Changing an antibody Fv against a LysR family regulator

The target is a LysR family transcriptional regulator from Gammaproteobacteria, possibly just one domain of it. The antibody's site spans helices and neighboring strands, where a hydrophobic patch lies beside a stretch rich in charged and polar side chains.

Target sequence: MQHELSAISIFVTVVEAGSFVKAAEQLHLTRSAISKNIARLEDQLGVALFKRTTRSLSMTDEGALFYEHSRRALSEISVHDKFHRTLILSGFCLLKIAKIS

Starting Fv: VH: DVQLQESGPSLVKPSQTLSLTCSVTGDSVDFGFWSWIRKFPGNRLEYMGYVYGGGYTNYNPSLKSRISITRDTSKNQYYLDLNSVTTEDTATYYCANIINGYWGQGTLVTVSA VL: DIVLTQSPATLSVTPGNSVSLSCRASQSVYYDLHWYQQKSHESPRLLIKAYGIRMSGIPSRFSGSGSGTDFTLSINSVETEDFGMYFCQQWYPTPYTFGGGTKLEIK

Predicted complex (target, then binder):
Amino acid sequence: MQHELSAISIFVTVVEAGSFVKAAEQLHLTRSAISKNIARLEDQLGVALFKRTTRSLSMTDEGALFYEHSRRALSEISVHDKFHRTLILSGFCLLKIAKIS
Amino acid sequence: DVQLQESGPSLVKPSQTLSLTCSVTGDSVDFGFWSWIRKFPGNRLEYMGYVYGGGYTNYNPSLKSRISITRDTSKNQYYLDLNSVTTEDTATYYCANIINGYWGQGTLVTVSA
Amino acid sequence: DIVLTQSPATLSVTPGNSVSLSCRASQSVYYDLHWYQQKSHESPRLLIKAYGIRMSGIPSRFSGSGSGTDFTLSINSVETEDFGMYFCQQWYPTPYTFGGGTKLEIK
């Protein structure tokens, strides 16, 4: 679960950045780490997400479809995660005030 | 340093096919979201569709089967074909990379007899 | 299709004052909302992308906020180069759709 979400996030970043190099810079990872995560994701899905036939990065039809679903899922998770984070921080502030008193 | 430039006819007759070319410099059309968007008189913008990856396309259902977006990676160009146009297709047509926010200057296409 | 309703249609402001432009979606688009500026005789320019992220090269006086159905573009201390049309665009489900625009003009 945790590794799958990380690989999906890496995949989305690669698609949006337009290259493994740019994604590596954005994620503070090596190009090798990016490639390894993409390969693992492809193995888990049983399909190729990128083509190996060009000098530049090219995405398969399955890759484009998976990107659309993945991007939307990450946006939905981000909304809930941000709400939970805000609520947790508010709770910590209240506990600190009560502890002092 | 990414530049997009539309080219094609400025006048098309009803029932014909509107064909436009977007020439891209500074990036490859082999990767990324390469879209067409049009602006009608009255400033209403409409997403038409994109091409991505090895030819994957997404089209606005409002254009049904009239639209085709293709690319030619050897020329670093992508294309719009809109069939069976009517006067309601008169608009300024933009090519755009929607992720990175690059837009062409736009080209006005008038559909009239 | 998701309808984006922008208000006001026209906003007159004296340079130096701050403004807020509204975009309301007919359904939740979560964080997937973009803001564009289009000045007269120019191409649209992406100001704020999804998650309220300001694009590189866009002045810090521009900021985007909101999620779900209600979104706001804020411009602190409007400058004369800021006048023009502003569009929101949702990028969550296809077909992607645009708002009707807000014209920001000098008072």

Every structure and binding outcome here comes from computation, not experiment. Numbering is sequential along each chain and follows no antibody scheme. Binder residues are marked VH or VL, and unmarked residues belong to the target.

At the start, VH Phe31, VH Phe33 and VH Tyr52 gather around Val15 in the hydrophobic patch. VL follows the helix from Glu68 to Val79, with a salt bridge from VL Asp32 to Arg71. Each variant is built on and compared with the baseline, the best design so far.

The first variant changes VH Tyr52 to Trp and VL Tyr30 to Arg. What follows for predicted binding is a large impairment. In the baseline, VH Tyr52 rests on Val15 and Met59, and VL Tyr30 on Ser75, Glu76 and Val79. The variant cannot be placed reliably on the target, so contacts cannot tell which change does the harm, and both are dropped.

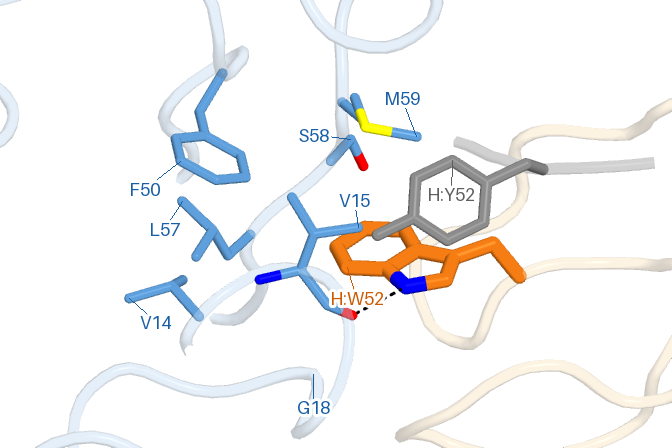
VH Tyr52 to Trp, with the old side chain in gray, the new one in orange, and target residues including Val15 and Met59 in blue. The close-ups each come from a single predicted structure, whose polar contacts are dashed; the text follows the consensus of the predictions, so the two can differ.

Changing VH Tyr52 to His and VL Tyr92 to Phe strongly disfavors modelled binding. VL Tyr92, in CDR-L3, hydrogen bonds to Glu76, and phenylalanine lacks the hydroxyl for that. With no dependable model of this complex, however, the cause stays open. The baseline stands.

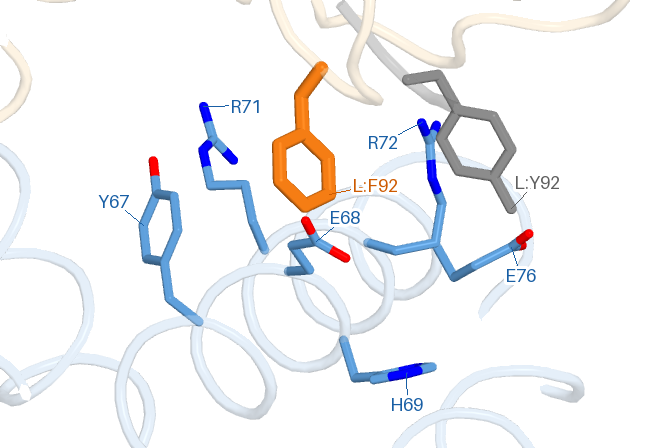
VL Tyr92 to Phe, near Arg71, Arg72 and Glu76.

With VL Tyr51 changed to Ala, predicted association is on par with the baseline. This CDR-L2 position gives up its hold on Ser75 and Ser78, and the binder shifts. VH Tyr50 loses its hydrogen bond to Glu68, while new packing forms on Ser58 and Glu68. Gains may offset losses, and the change is not kept.

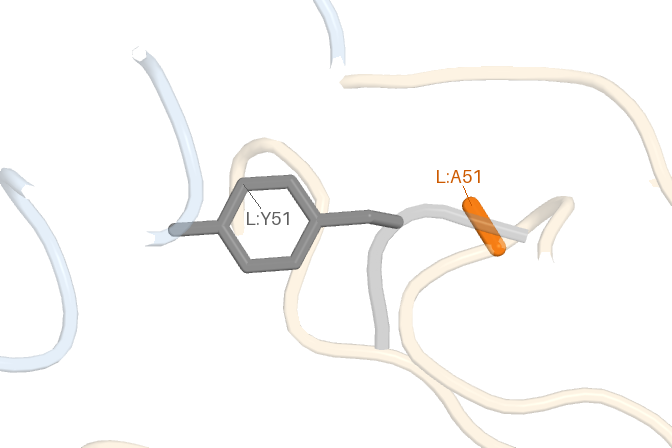
VL Tyr51 to Ala, with the old binder laid onto the new pose and no target residue near enough to draw.

Changing VH Ser28 to Ile and VL Tyr30 to Phe is expected to leave binding about as it is. VL Phe30 covers the same residues as the tyrosine, suggesting that the ring matters more than its hydroxyl. VH Ile28 trades a glancing contact with Ser56 for packing on Arg55, which also gains a salt bridge to VH Asp30. The added contacts bring no evident benefit, and neither change is retained.

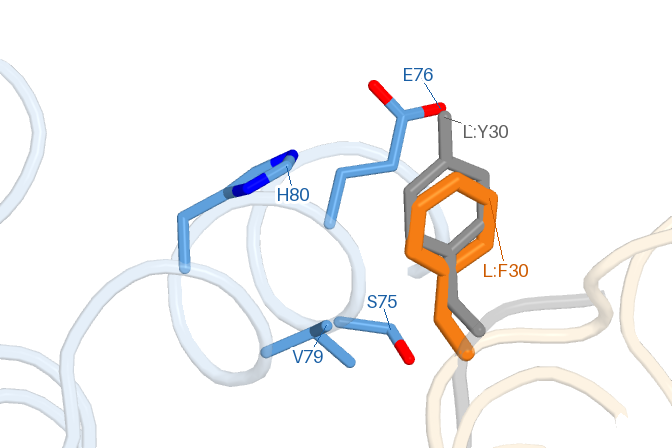
VL Tyr30 to Phe, beside Ser75, Glu76 and Val79.

After VH Phe31 to Met and VH Gly55 to Thr, the binder shows a predicted gain in affinity. The flexible methionine in CDR-H1 keeps Gly18, Phe50 and Leu57 but leaves Val15. The threonine in CDR-H2 hydrogen bonds to Asp61, where glycine has no lasting contact. Either change could outweigh the accompanying loss of some VL contacts with Ser75, and both enter the baseline.

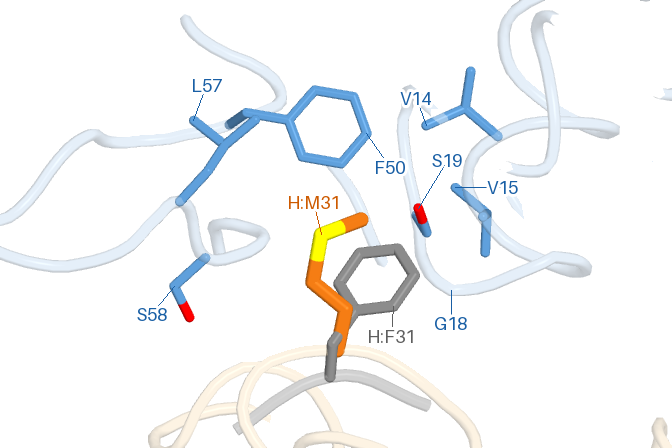
VH Phe31 to Met, among Val15, Gly18, Phe50 and Leu57.

The computed effect of VH Ile99 to His with VH Asn100 to Gln, both in CDR-H3, is negative. Isoleucine packs against Glu16, whereas histidine only grazes Glu16 and Tyr67. Glutamine preserves the hydrogen bond to the Glu16 backbone and adds contact with Ala17. Lost packing is a plausible cause, though the pairing leaves this unproven. Both changes are discarded.

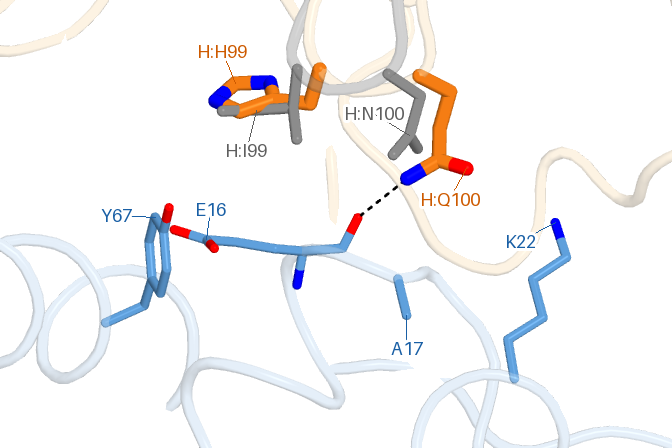
VH Ile99 to His and VH Asn100 to Gln, near Glu16, Ala17 and Tyr67.

The next variant changes VH Tyr52 to Ala. What follows for predicted binding is a large enhancement. The tyrosine lies against Val15 and Met59 and bonds to the Val15 backbone, while alanine hardly reaches the target. But the binder repositions: VH Asp30 forms a backbone-to-backbone hydrogen bond with Met59 and joins VH Met31 against Ser58, although VH Asp27 loses a salt bridge to Lys22. The ring, despite its contacts, probably obstructs a better fit. This variant becomes the baseline.

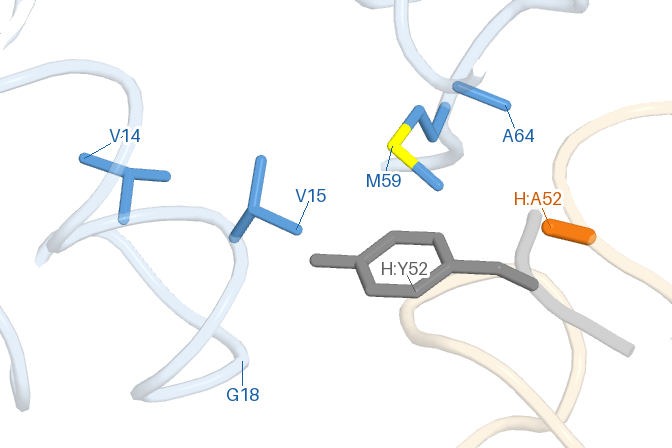
VH Tyr52 to Ala, with Val15, Met59 and Ala64.

For the binder carrying VL Tyr96 to Ile, modelled association roughly matches the baseline. Hydrogen bonds from this CDR-L3 position to Glu68 and Arg71 disappear, but VH Tyr56 now engages Glu68, which may compensate. The tyrosine stays.

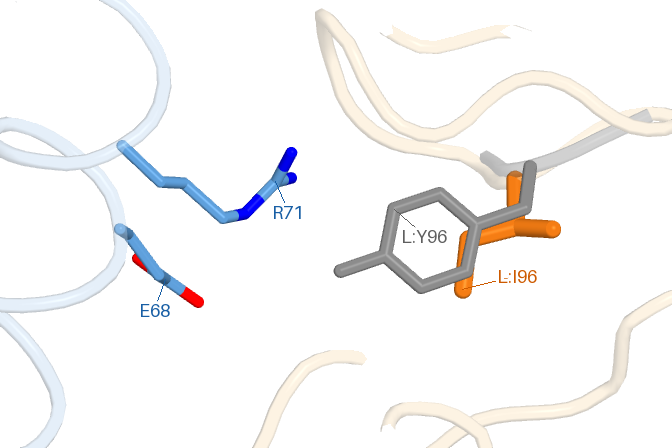
VL Tyr96 to Ile, with Glu68 and Arg71.

Changing VH Gly53 to Val within CDR-H2 strongly disfavors predicted binding. The glycine skims Met59, Thr60, Asp61 and Ala64, and the variant yields no trustworthy bound structure. A branched side chain may simply have no room here. The change is rejected.

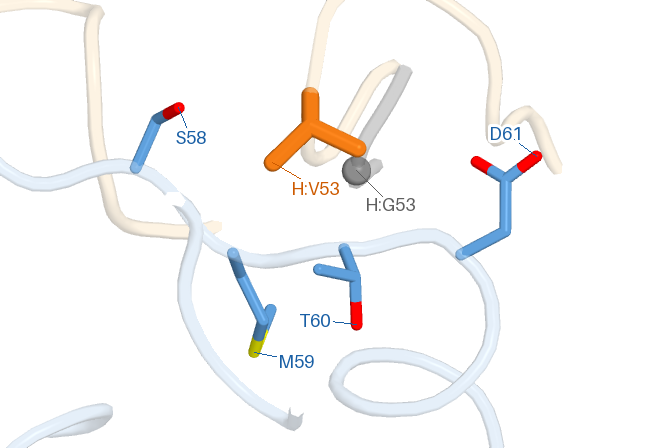
VH Gly53 to Val, beside Ser58, Met59, Thr60 and Asp61.

Changing VL Tyr30 to Asp and VL Tyr96 to Thr is expected to weaken binding greatly. In CDR-L1, a ring lying along the helix gives way to a negative charge near Glu76, and VL Asp32 loses its hydrogen bond to Ser75. VL Thr96 lets go of Glu68 and Arg71. Since isoleucine there sheds the same bonds harmlessly, repulsion and lost packing at VL Asp30 seem the likelier causes, though this change is not tested alone. Neither is kept.

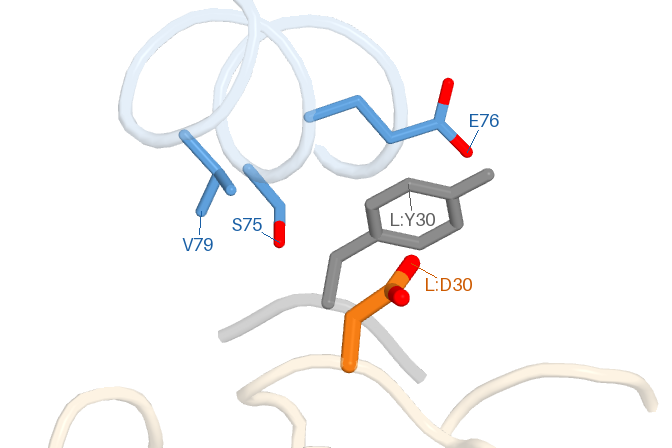
VL Tyr30 to Asp, with Ser75, Glu76 and Val79.

After VH Gly53 to Leu, the binder shows a large loss in predicted affinity. No reliable arrangement emerges to replace the glycine's light contact with the target. Valine and leucine together suggest that this loop needs the small size or backbone freedom of glycine, which remains in place.

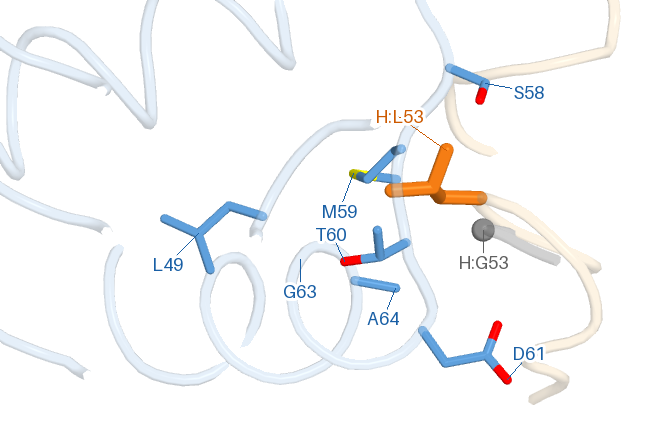
VH Gly53 to Leu, laid onto the earlier design's pose near Met59, Thr60, Asp61 and Ala64.

The computed effect of returning VH Thr55 to Gly is about neutral. Hydrogen bonds to Asp61 are lost, but VH Gly54 pairs with the Met59 backbone and VH Asp27 regains its salt bridge to Lys22. The threonine thus seems dispensable in the present pose. That hints at VH Met31 as the source of their earlier joint gain, though the binder has moved since. The baseline keeps threonine.

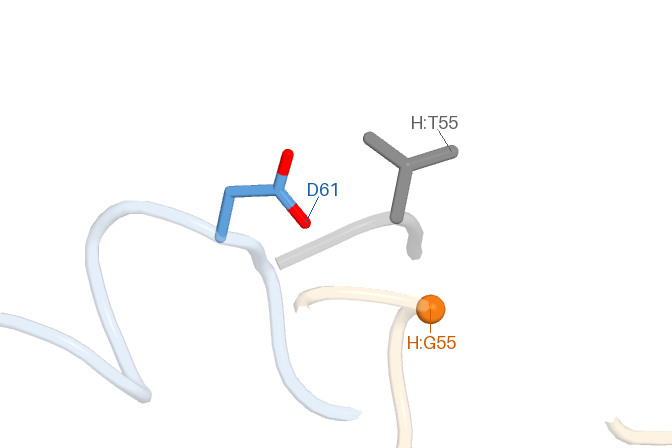
VH Thr55 to Gly, beside Asp61.

Another variant changes VL Tyr31 to Val, with no net effect on predicted binding. This CDR-L1 residue keeps its backbone hydrogen bond to Ser75, while its packing moves from Ser78 and Val79 to Ser75. VL Tyr51 takes over at Ser78, perhaps covering for the missing ring. The baseline is unchanged.

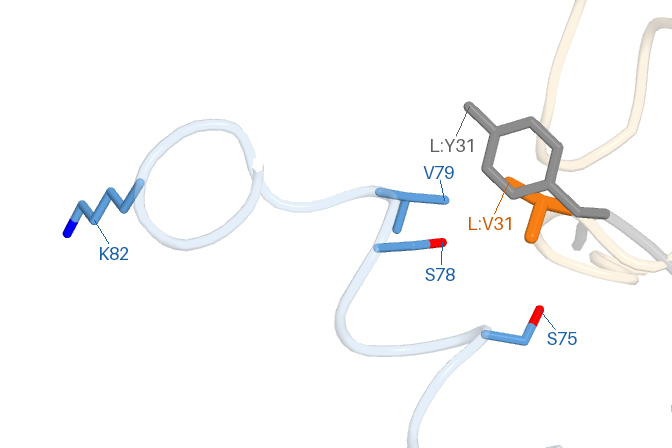
VL Tyr31 to Val, near Ser75, Ser78 and Val79.

Changing VH Asp30 to Thr and VH Asn100 to Gln has a neutral influence on modelled binding. Threonine retains the Ser58 packing and the backbone pairing with Met59, adding a hydrogen bond to the Leu57 backbone. Glutamine bonds to the backbone of Ala17 in place of Glu16. Both appear to do much the same job as before, and neither is adopted.

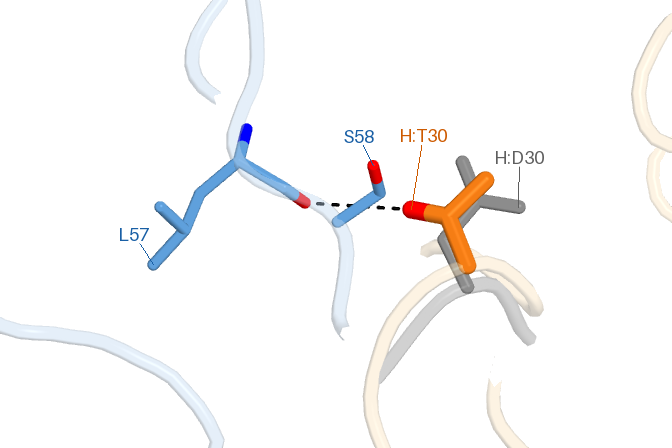
VH Asp30 to Thr, with Leu57 and Ser58.

For the binder carrying VH Phe33 to Trp and VL Tyr96 to His, predicted association is weaker than the baseline. The larger CDR-H1 ring keeps Tyr67 and Glu68 but loses Met59 and Ala64. Histidine forfeits the hydrogen bonds to Glu68 and Arg71, and this time VH Tyr56 does not step in. Either loss may contribute, and both changes are set aside.

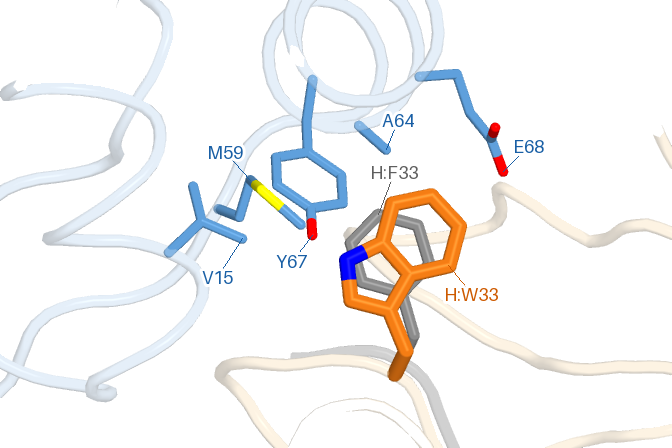
VH Phe33 to Trp, among Met59, Ala64, Tyr67 and Glu68.

The best design overall carries VH Phe31 to Met, VH Tyr52 to Ala and VH Gly55 to Thr. It is predicted to bind far better than the start, and its interface is modelled with confidence.

Final Fv: VH: DVQLQESGPSLVKPSQTLSLTCSVTGDSVDMGFWSWIRKFPGNRLEYMGYVAGGTYTNYNPSLKSRISITRDTSKNQYYLDLNSVTTEDTATYYCANIINGYWGQGTLVTVSA VL: DIVLTQSPATLSVTPGNSVSLSCRASQSVYYDLHWYQQKSHESPRLLIKAYGIRMSGIPSRFSGSGSGTDFTLSINSVETEDFGMYFCQQWYPTPYTFGGGTKLEIK

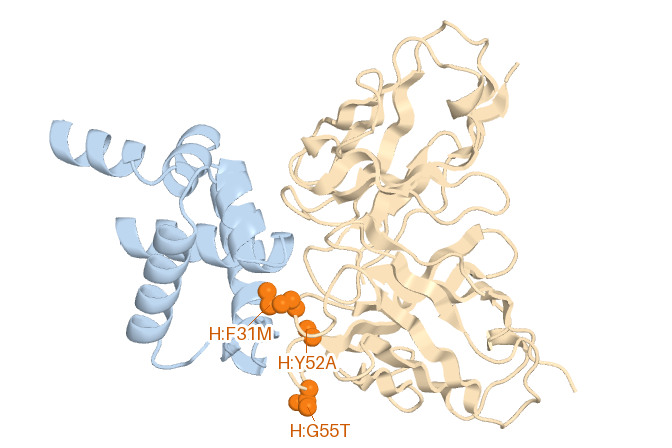
The whole final complex, with the target in pale blue, the binder in pale orange and the side chains that differ from the start as orange spheres.

Against this target, the predictions favor small residues at the heart of CDR-H2: VH Ala52 and VH Gly53. Around them, hydrophobic VH Met31 covers Phe50, Leu57 and Met59, VH Phe33 spans Met59, Ala64, Tyr67 and Glu68, and VH Ile99 rests on Glu16 and Tyr67. VH position 30 pairs with Met59 through its backbone and accepts Asp or Thr, while VH positions 54 to 56 hydrogen bond to Asp61.

Along the helix, the favored design has an aromatic ring at VL position 30, acidic VL Asp32 opposite Arg71, and VL Trp91 and VL Tyr92 against Arg71 and Arg72. VL positions 31, 51 and 96 each tolerate a smaller residue, apparently because other contacts compensate. The predictions argue most directly against bulk at VH positions 52 and 53. With less certainty, since these changes come in pairs, they also discourage charge at VL position 30, histidine at VH position 99 and tryptophan at VH position 33.